Engineer: The target is a tail protein from a viral metagenome: MIDPLEVMVVYLAAQMGSQVAGRVAAKHRFGTAWTVGQAAIVVHPDGGSPDLYAPIQQVRFELDFYGADTPEILALWGTVVALSRAVNRNQVTVSGGAALLQSFTQASGPSLLYDEEIKADFGMAFFEAIIAEEPVISNQ

The starting nanobody is: EVQLVESGGGLVQAGESLRLSCAASGSISSIDSMGWYRQPPGKQREGVAAIRGQTRKIYAESVKGRFAISKANAKNTVYLQMNSLRPEDTAVYYCKVKKGFISYWGQGTQVTVSS

Here is the predicted structure of the unmutated complex.
Amino acid sequence: MIDPLEVMVVYLAAQMGSQVAGRVAAKHRFGTAWTVGQAAIVVHPDGGSPDLYAPIQQVRFELDFYGADTPEILALWGTVVALSRAVNRNQVTVSGGAALLQSFTQASGPSLLYDEEIKADFGMAFFEAIIAEEPVISNQ
Amino acid sequence: EVQLVESGGGLVQAGESLRLSCAASGSISSIDSMGWYRQPPGKQREGVAAIRGQTRKIYAESVKGRFAISKANAKNTVYLQMNSLRPEDTAVYYCKVKKGFISYWGQGTQVTVSS
Repeated sequence: MIDPLEVMVVYLAAQMGSQVAGRVAAKHRFGTAWTVGQAAIVVHPDGGSPDLYAPIQQVRFELDFYGADTPEILALWGTVVALSRAVNRNQVTVSGGAALLQSFTQASGPSLLYDEEIKADFGMAFFEAIIAEEPVISNQ
Repeated sequence: EVQLVESGGGLVQAGESLRLSCAASGSISSIDSMGWYRQPPGKQREGVAAIRGQTRKIYAESVKGRFAISKANAKNTVYLQMNSLRPEDTAVYYCKVKKGFISYWGQGTQVTVSS
């Protein structure tokens, strides 16, 4: 079964490379691997119809973009928008097997927000995706 | 399922304050965040403030320093204290609760700030 949150984290980590120094994670900060001002993307679930047992899932994600300043935050967002427009059944391998990112579309945002606990600005945008599971049985 | 009850909106003059409340009930264990969005006239809905987890407060830059979010955990109720209100704060304010991939929305309460 395919976890759509893992699919998005793995996809963005692979595509964003050195721009975020591999700092893409689900739901949580990176512990000691991140400090305020470093580029990062945090992926949160935010709706849709996730079903880990279904062959196709329509899901929505909140993407939080961290960086040194507003221009860097918006640049990270702009890179994700460009990636979303280029998605064409991209294959993503996760712990549950192979998946296809069939579509990836911005739903809303970006909004500039402030996290009072860590005293950091971030950008928040919402994206929708259609994620298909690929069969793992290739010789049957 | 989560049910949300919003209150506290109204018509006020610029510079005045309002306090919104949103009480959550039903299947309220494991709530990831509670907060407020707003939809200004003719614009898309935007985030205003939220509490993530137990205590982590998030604010839109446009309201930082003027609005304060708080939570009464025993009541599963989130409050938005809105001070120094401006005409651009005029919007329908929506409570939002996130539980995993499921988002619950209140029906909205109108806030109108006249100059």

All structures and binding effects here are computational predictions, not experimental measurements.

Numbering each chain sequentially, the first candidate makes two CDR2 edits, R to Y at position 52 and I to V at position 58. R52 hydrogen-bonds to target H44 and forms salt bridges with E62 and D64, while I58 rests on target L113, D115 and F122. How does it fare?

Analyst: It ranks higher and becomes the working design. Y52 lies against target H44 and hydrogen-bonds to E62, and V58 keeps target D115 and F122. Binder D32 gains a salt bridge to target K27, while binder E61 loses target L112. The new side chains may fit these strands better, but neither can be credited alone.

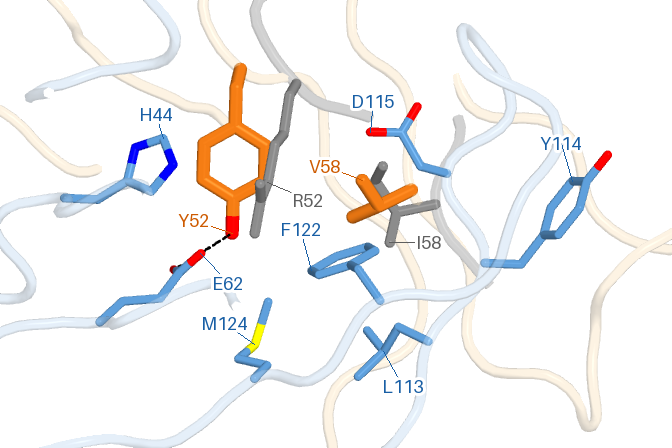
R to Y at position 52 and I to V at position 58 near target H44, E62 and F122, with old side chains gray, new ones orange and target residues blue. Each close-up shows one of several predicted models, with close polar atoms joined by dashes; the text follows the consensus of the predictions, so the two can differ.

Engineer: What about F to W at position 101 with S to A at position 103, in CDR3? F101 touches target P4, L5, P45, G47, V59 and F61, and S103 hydrogen-bonds to target D46's backbone.

Analyst: The pair ranks better, and both edits are carried forward. W101 covers much the same patch plus target P50, with a backbone hydrogen bond to G47. A103 only grazes target D46, and binder D32 loses its salt bridge. A larger ring plausibly suits this hydrophobic patch, though alanine may also contribute.

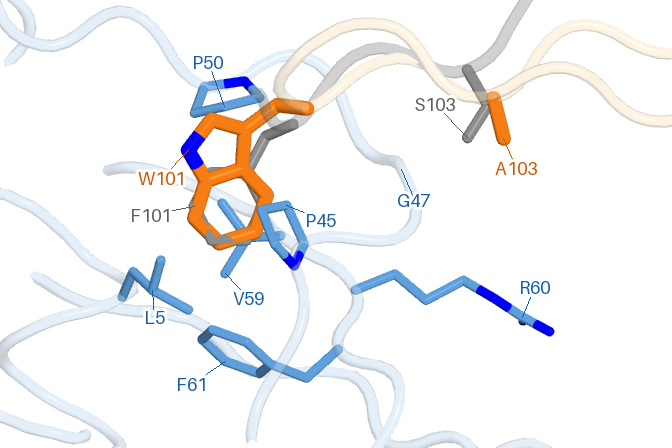
F to W at position 101 and S to A at position 103, beside target L5, P45, G47 and F61.

Engineer: Next is Y to S at position 52 with R to S at position 56. Y52 hydrogen-bonds to target E62. R56, also in CDR2, forms a salt bridge with target D115, hydrogen-bonds to Y66 and touches E117, close to the target's like-charged R29.

Analyst: That ranks far below the working design. S52 has no stable contact, S56 merely brushes its target neighbors, and binder K57 stops packing against target E116. The serines are probably too short to reach the acidic partners.

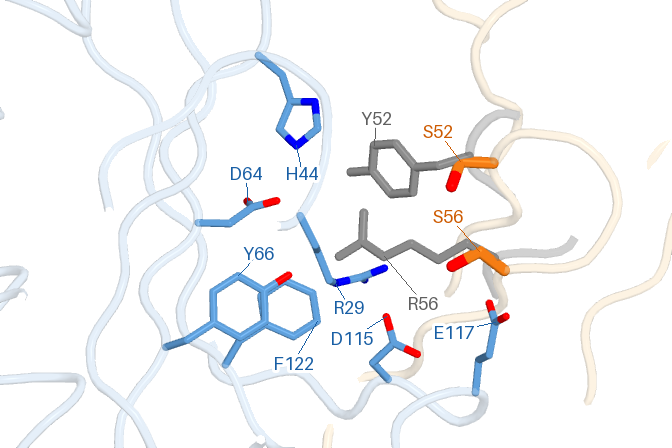
Y to S at position 52 and R to S at position 56, near target H44, Y66 and D115.

Engineer: And R to T at position 56 with W to S at position 101? These replace the partners of target D115 and the hydrophobic patch.

Analyst: It ranks far lower. No reliable binding arrangement emerges, so there are no new contacts to interpret. Weakening two separate anchors is a possible cause.

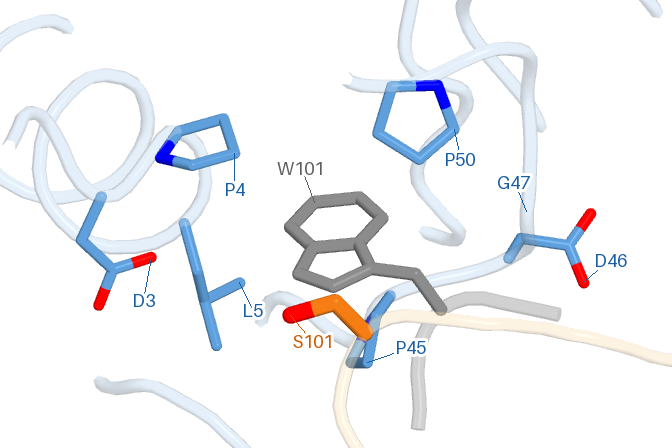
W to S at position 101, by target P4, L5 and P45.

Engineer: How about R to T at position 56 alone, where arginine contacts target Y66, D115 and E117?

Analyst: This ranks worse than the working design. T56 makes only a hydrogen bond to target E117, which apparently cannot replace arginine's salt bridge and wider reach.

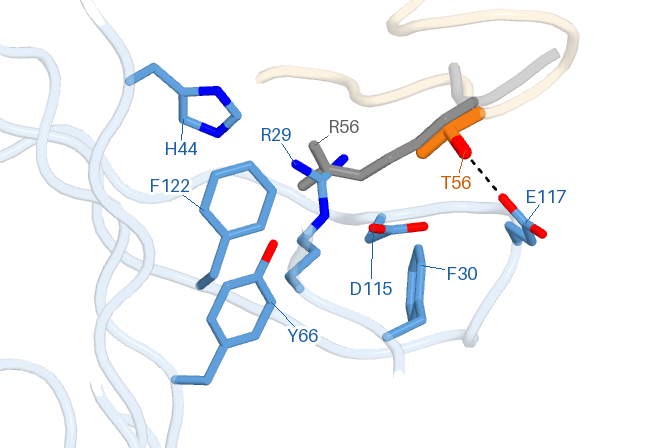
R to T at position 56, with target Y66, D115 and E117.

Engineer: Consider V to L at position 58. Valine sits against target D115 and F122.

Analyst: Leucine ranks lower. It touches the same residues, while binder Y52 loses its packing against target E62. Compact valine may let the loop sit better, but the contacts explain little here.

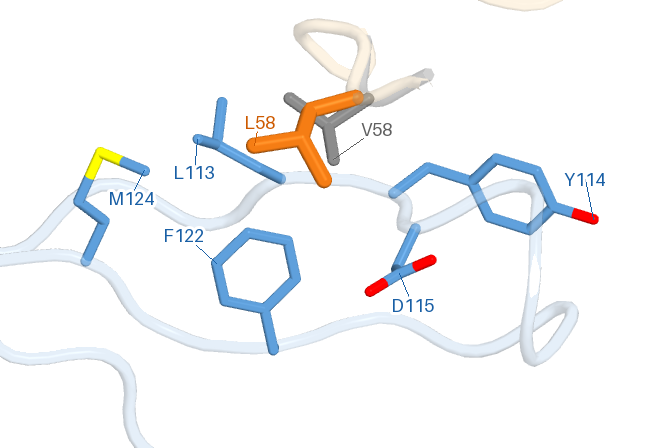
V to L at position 58, beside target D115 and F122.

Engineer: What follows from Y to G at position 52 with Y to K at position 59? Y52 engages target E62, and Y59 pairs backbone to backbone with target Y114.

Analyst: The candidate ranks far worse. K59 keeps the backbone bond and adds a salt bridge to target E116, but G52 makes no lasting contact, and binder R56 loses target Y66 and E117. Glycine may loosen CDR2, although the edits cannot be separated.

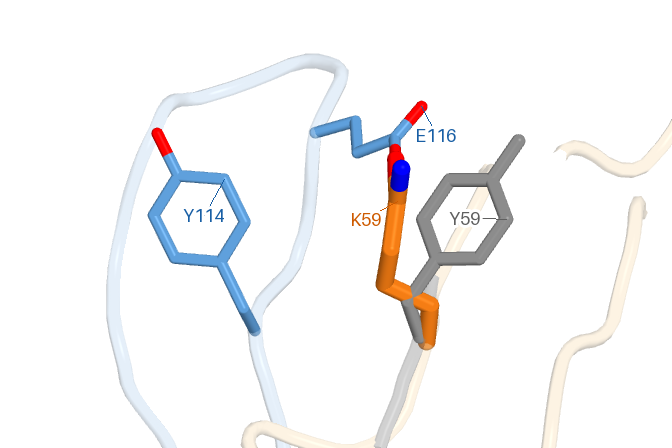
Y to K at position 59, with target Y114 and E116.

Engineer: In CDR3, take K to Y at position 98. Lysine forms salt bridges with target D46 and E62 and hydrogen-bonds to the backbone of P45.

Analyst: Tyrosine ranks far lower. The binder shifts, placing Y98 against target S111 and L113. Binder R56 loses its bonds to target Y66 and D115, and binder Y52 its packing against target E62. The ring probably does not fit the original arrangement.

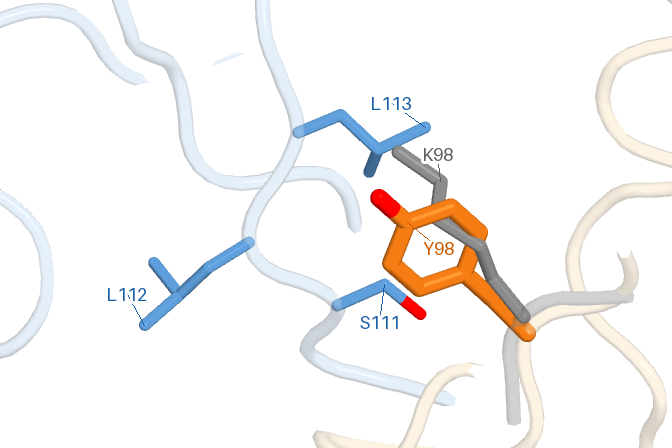
K to Y at position 98 near target S111, L112 and L113, with the old binder overlaid on the new pose.

Engineer: What does R to V at position 56 do, given arginine's bonds to target D115 and Y66?

Analyst: It ranks much worse. V56 touches only target R29, and binder K57 no longer packs against target E116. Unlike the similarly sized threonine, valine offers this acidic patch no side-chain hydrogen bond, which may explain the steeper drop.

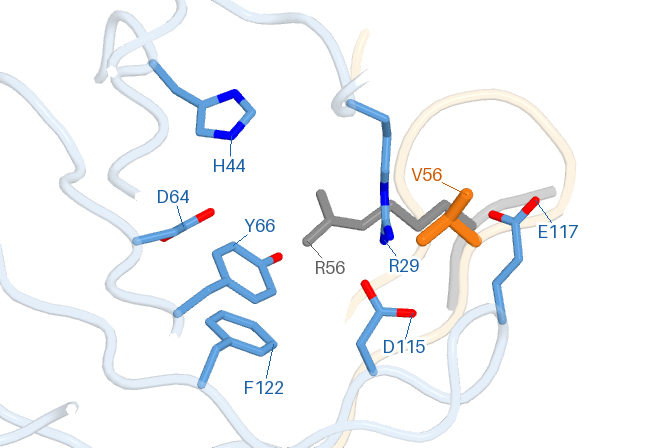
R to V at position 56, among target R29, Y66 and D115.

Engineer: Now R to K at position 56 comes with V to M at position 58. Both old residues touch target D115, and valine also meets target F122.

Analyst: Together they rank far lower, and the binder cannot be placed with confidence. Lysine may miss arginine's hydrogen-bonding geometry, or methionine may crowd the site, but there are no contacts to decide it.

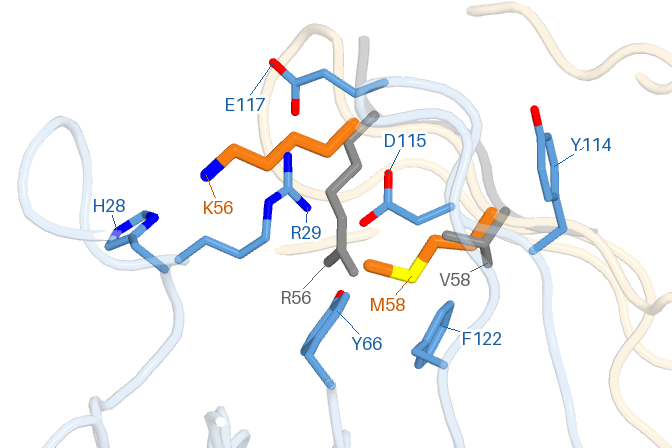
R to K at position 56 and V to M at position 58, near target Y66, D115 and F122.

Engineer: What about W to S at position 101 by itself? Tryptophan covers target P4, L5, P45, P50, V59 and F61.

Analyst: Even alone, it ranks far worse and leaves no dependable pose. This suggests that a large nonpolar side chain on that patch anchors the binder.

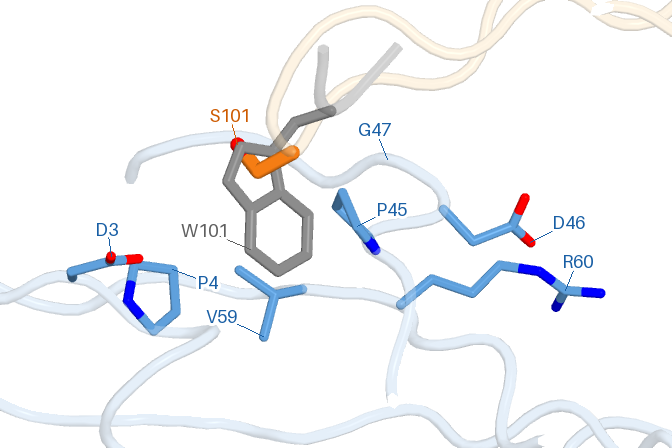
W to S at position 101, near target P4, P45 and V59.

Engineer: Another candidate has Y to P at position 52 and R to G at position 56, replacing the partners of target E62 and D115.

Analyst: It ranks lower. P52 has no consistent contact, G56 scarcely reaches target E117, and binder K57 loses its packing against target E116. Lost polar bonds probably matter, but the contacts do not explain why the drop is milder than with two serines.

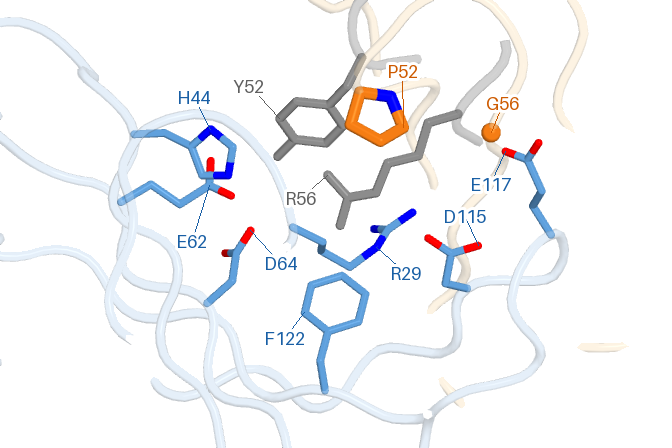
Y to P at position 52 and R to G at position 56, with target E62, D115 and E117.

Engineer: How does R to K at position 56 fare with Y to N at position 59? Arginine contacts target Y66, D115 and E117, and tyrosine shares a backbone bond with target Y114.

Analyst: Far below the working design is where it ranks. Yet K56 still bonds to target Y66 and D115, though it misses E117, and N59 keeps the backbone bond and adds a hydrogen bond to target E116. These contacts do not account for so large a fall.

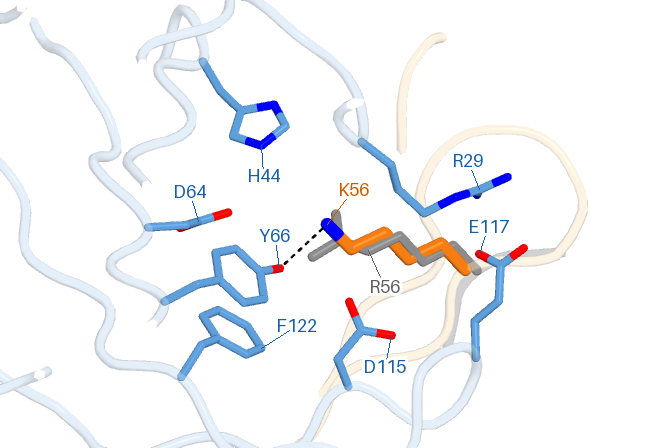
R to K at position 56, beside target Y66, D115 and E117.

Engineer: And R to T at position 56 with W to Y at position 101? The old residues hold target D115 and the patch around target P4 and L5.

Analyst: This ranks far worse, with no trustworthy placement. Threonine alone costs less, so tyrosine seems a poor substitute for tryptophan in this pairing, perhaps because it is smaller and more polar.

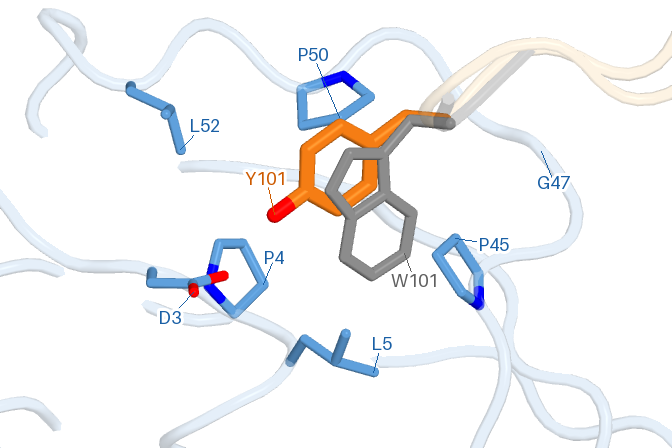
W to Y at position 101 near target P4, L5 and P45, with the variant overlaid on the earlier design's pose.

Engineer: What happens with K to E at position 98, where lysine bonds to target P45, D46 and E62?

Analyst: It ranks far higher and becomes the working design. E98 hydrogen-bonds to target H44 and lies against H44 and P45, despite the target's like-charged E62 nearby. Binder D32 regains its salt bridge to target K27, and binder Y37 hydrogen-bonds to target E62. Binder Y52, K57 and W101 lose packing against target E62, E116 and P45, respectively. Binder K96 pairs with both target D46 and E62, so a second lysine may be redundant, leaving glutamate the better partner for the histidine.

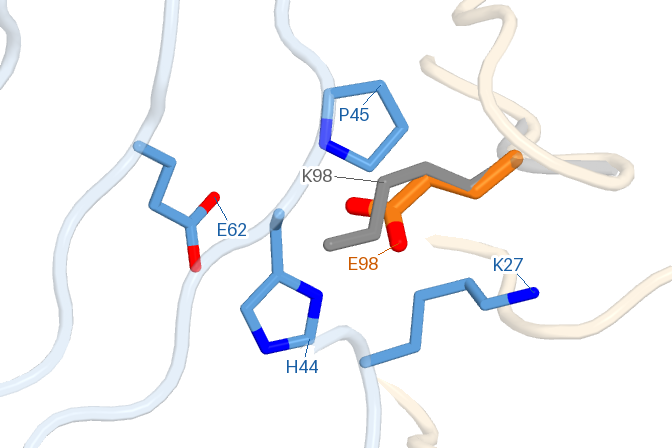
K to E at position 98 with target K27, H44, P45 and E62, the old binder overlaid on the new pose.

Engineer: Which design ranks best overall?

Analyst: That one, which ranks far above the start and has a confidently predicted interface. It carries Y52, V58, E98, W101 and A103: EVQLVESGGGLVQAGESLRLSCAASGSISSIDSMGWYRQPPGKQREGVAAIYGQTRKVYAESVKGRFAISKANAKNTVYLQMNSLRPEDTAVYYCKVEKGWIAYWGQGTQVTVSS

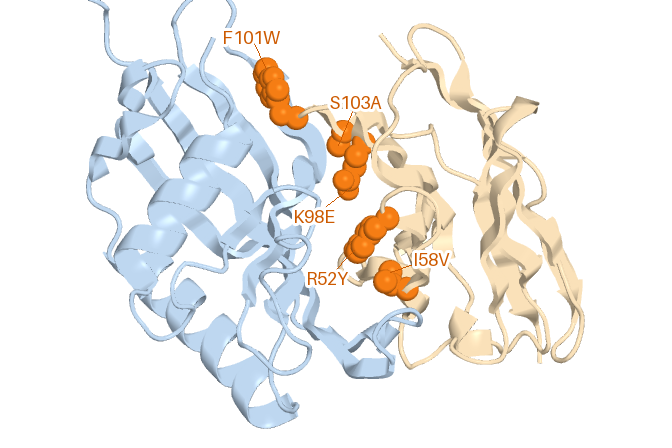
The whole final complex, with the target pale blue, the binder pale orange and side chains that differ from the start as orange spheres.

Engineer: What does this target want from a binder?

Analyst: The predictions favor two anchors: arginine at binder position 56, reaching target D115 and E117, and a large hydrophobic ring such as tryptophan at 101, against target P4 and L5. At binder position 98 they favor glutamate facing target H44, with binder K96 serving the nearby acids.

They also favor compact valine at 58 against target F122, while binder K57 and Y59 pair through their backbones with target E116 and Y114. Binder Y52, hydrogen-bonding to target E62 and D64, and binder A103 are supported only in combination with other edits.

For predicted binding, avoid short side chains at 56, serine at 101, leucine at 58 and tyrosine at 98. Keeping the charge at 56 is no guarantee either, since both combinations with lysine there rank far lower.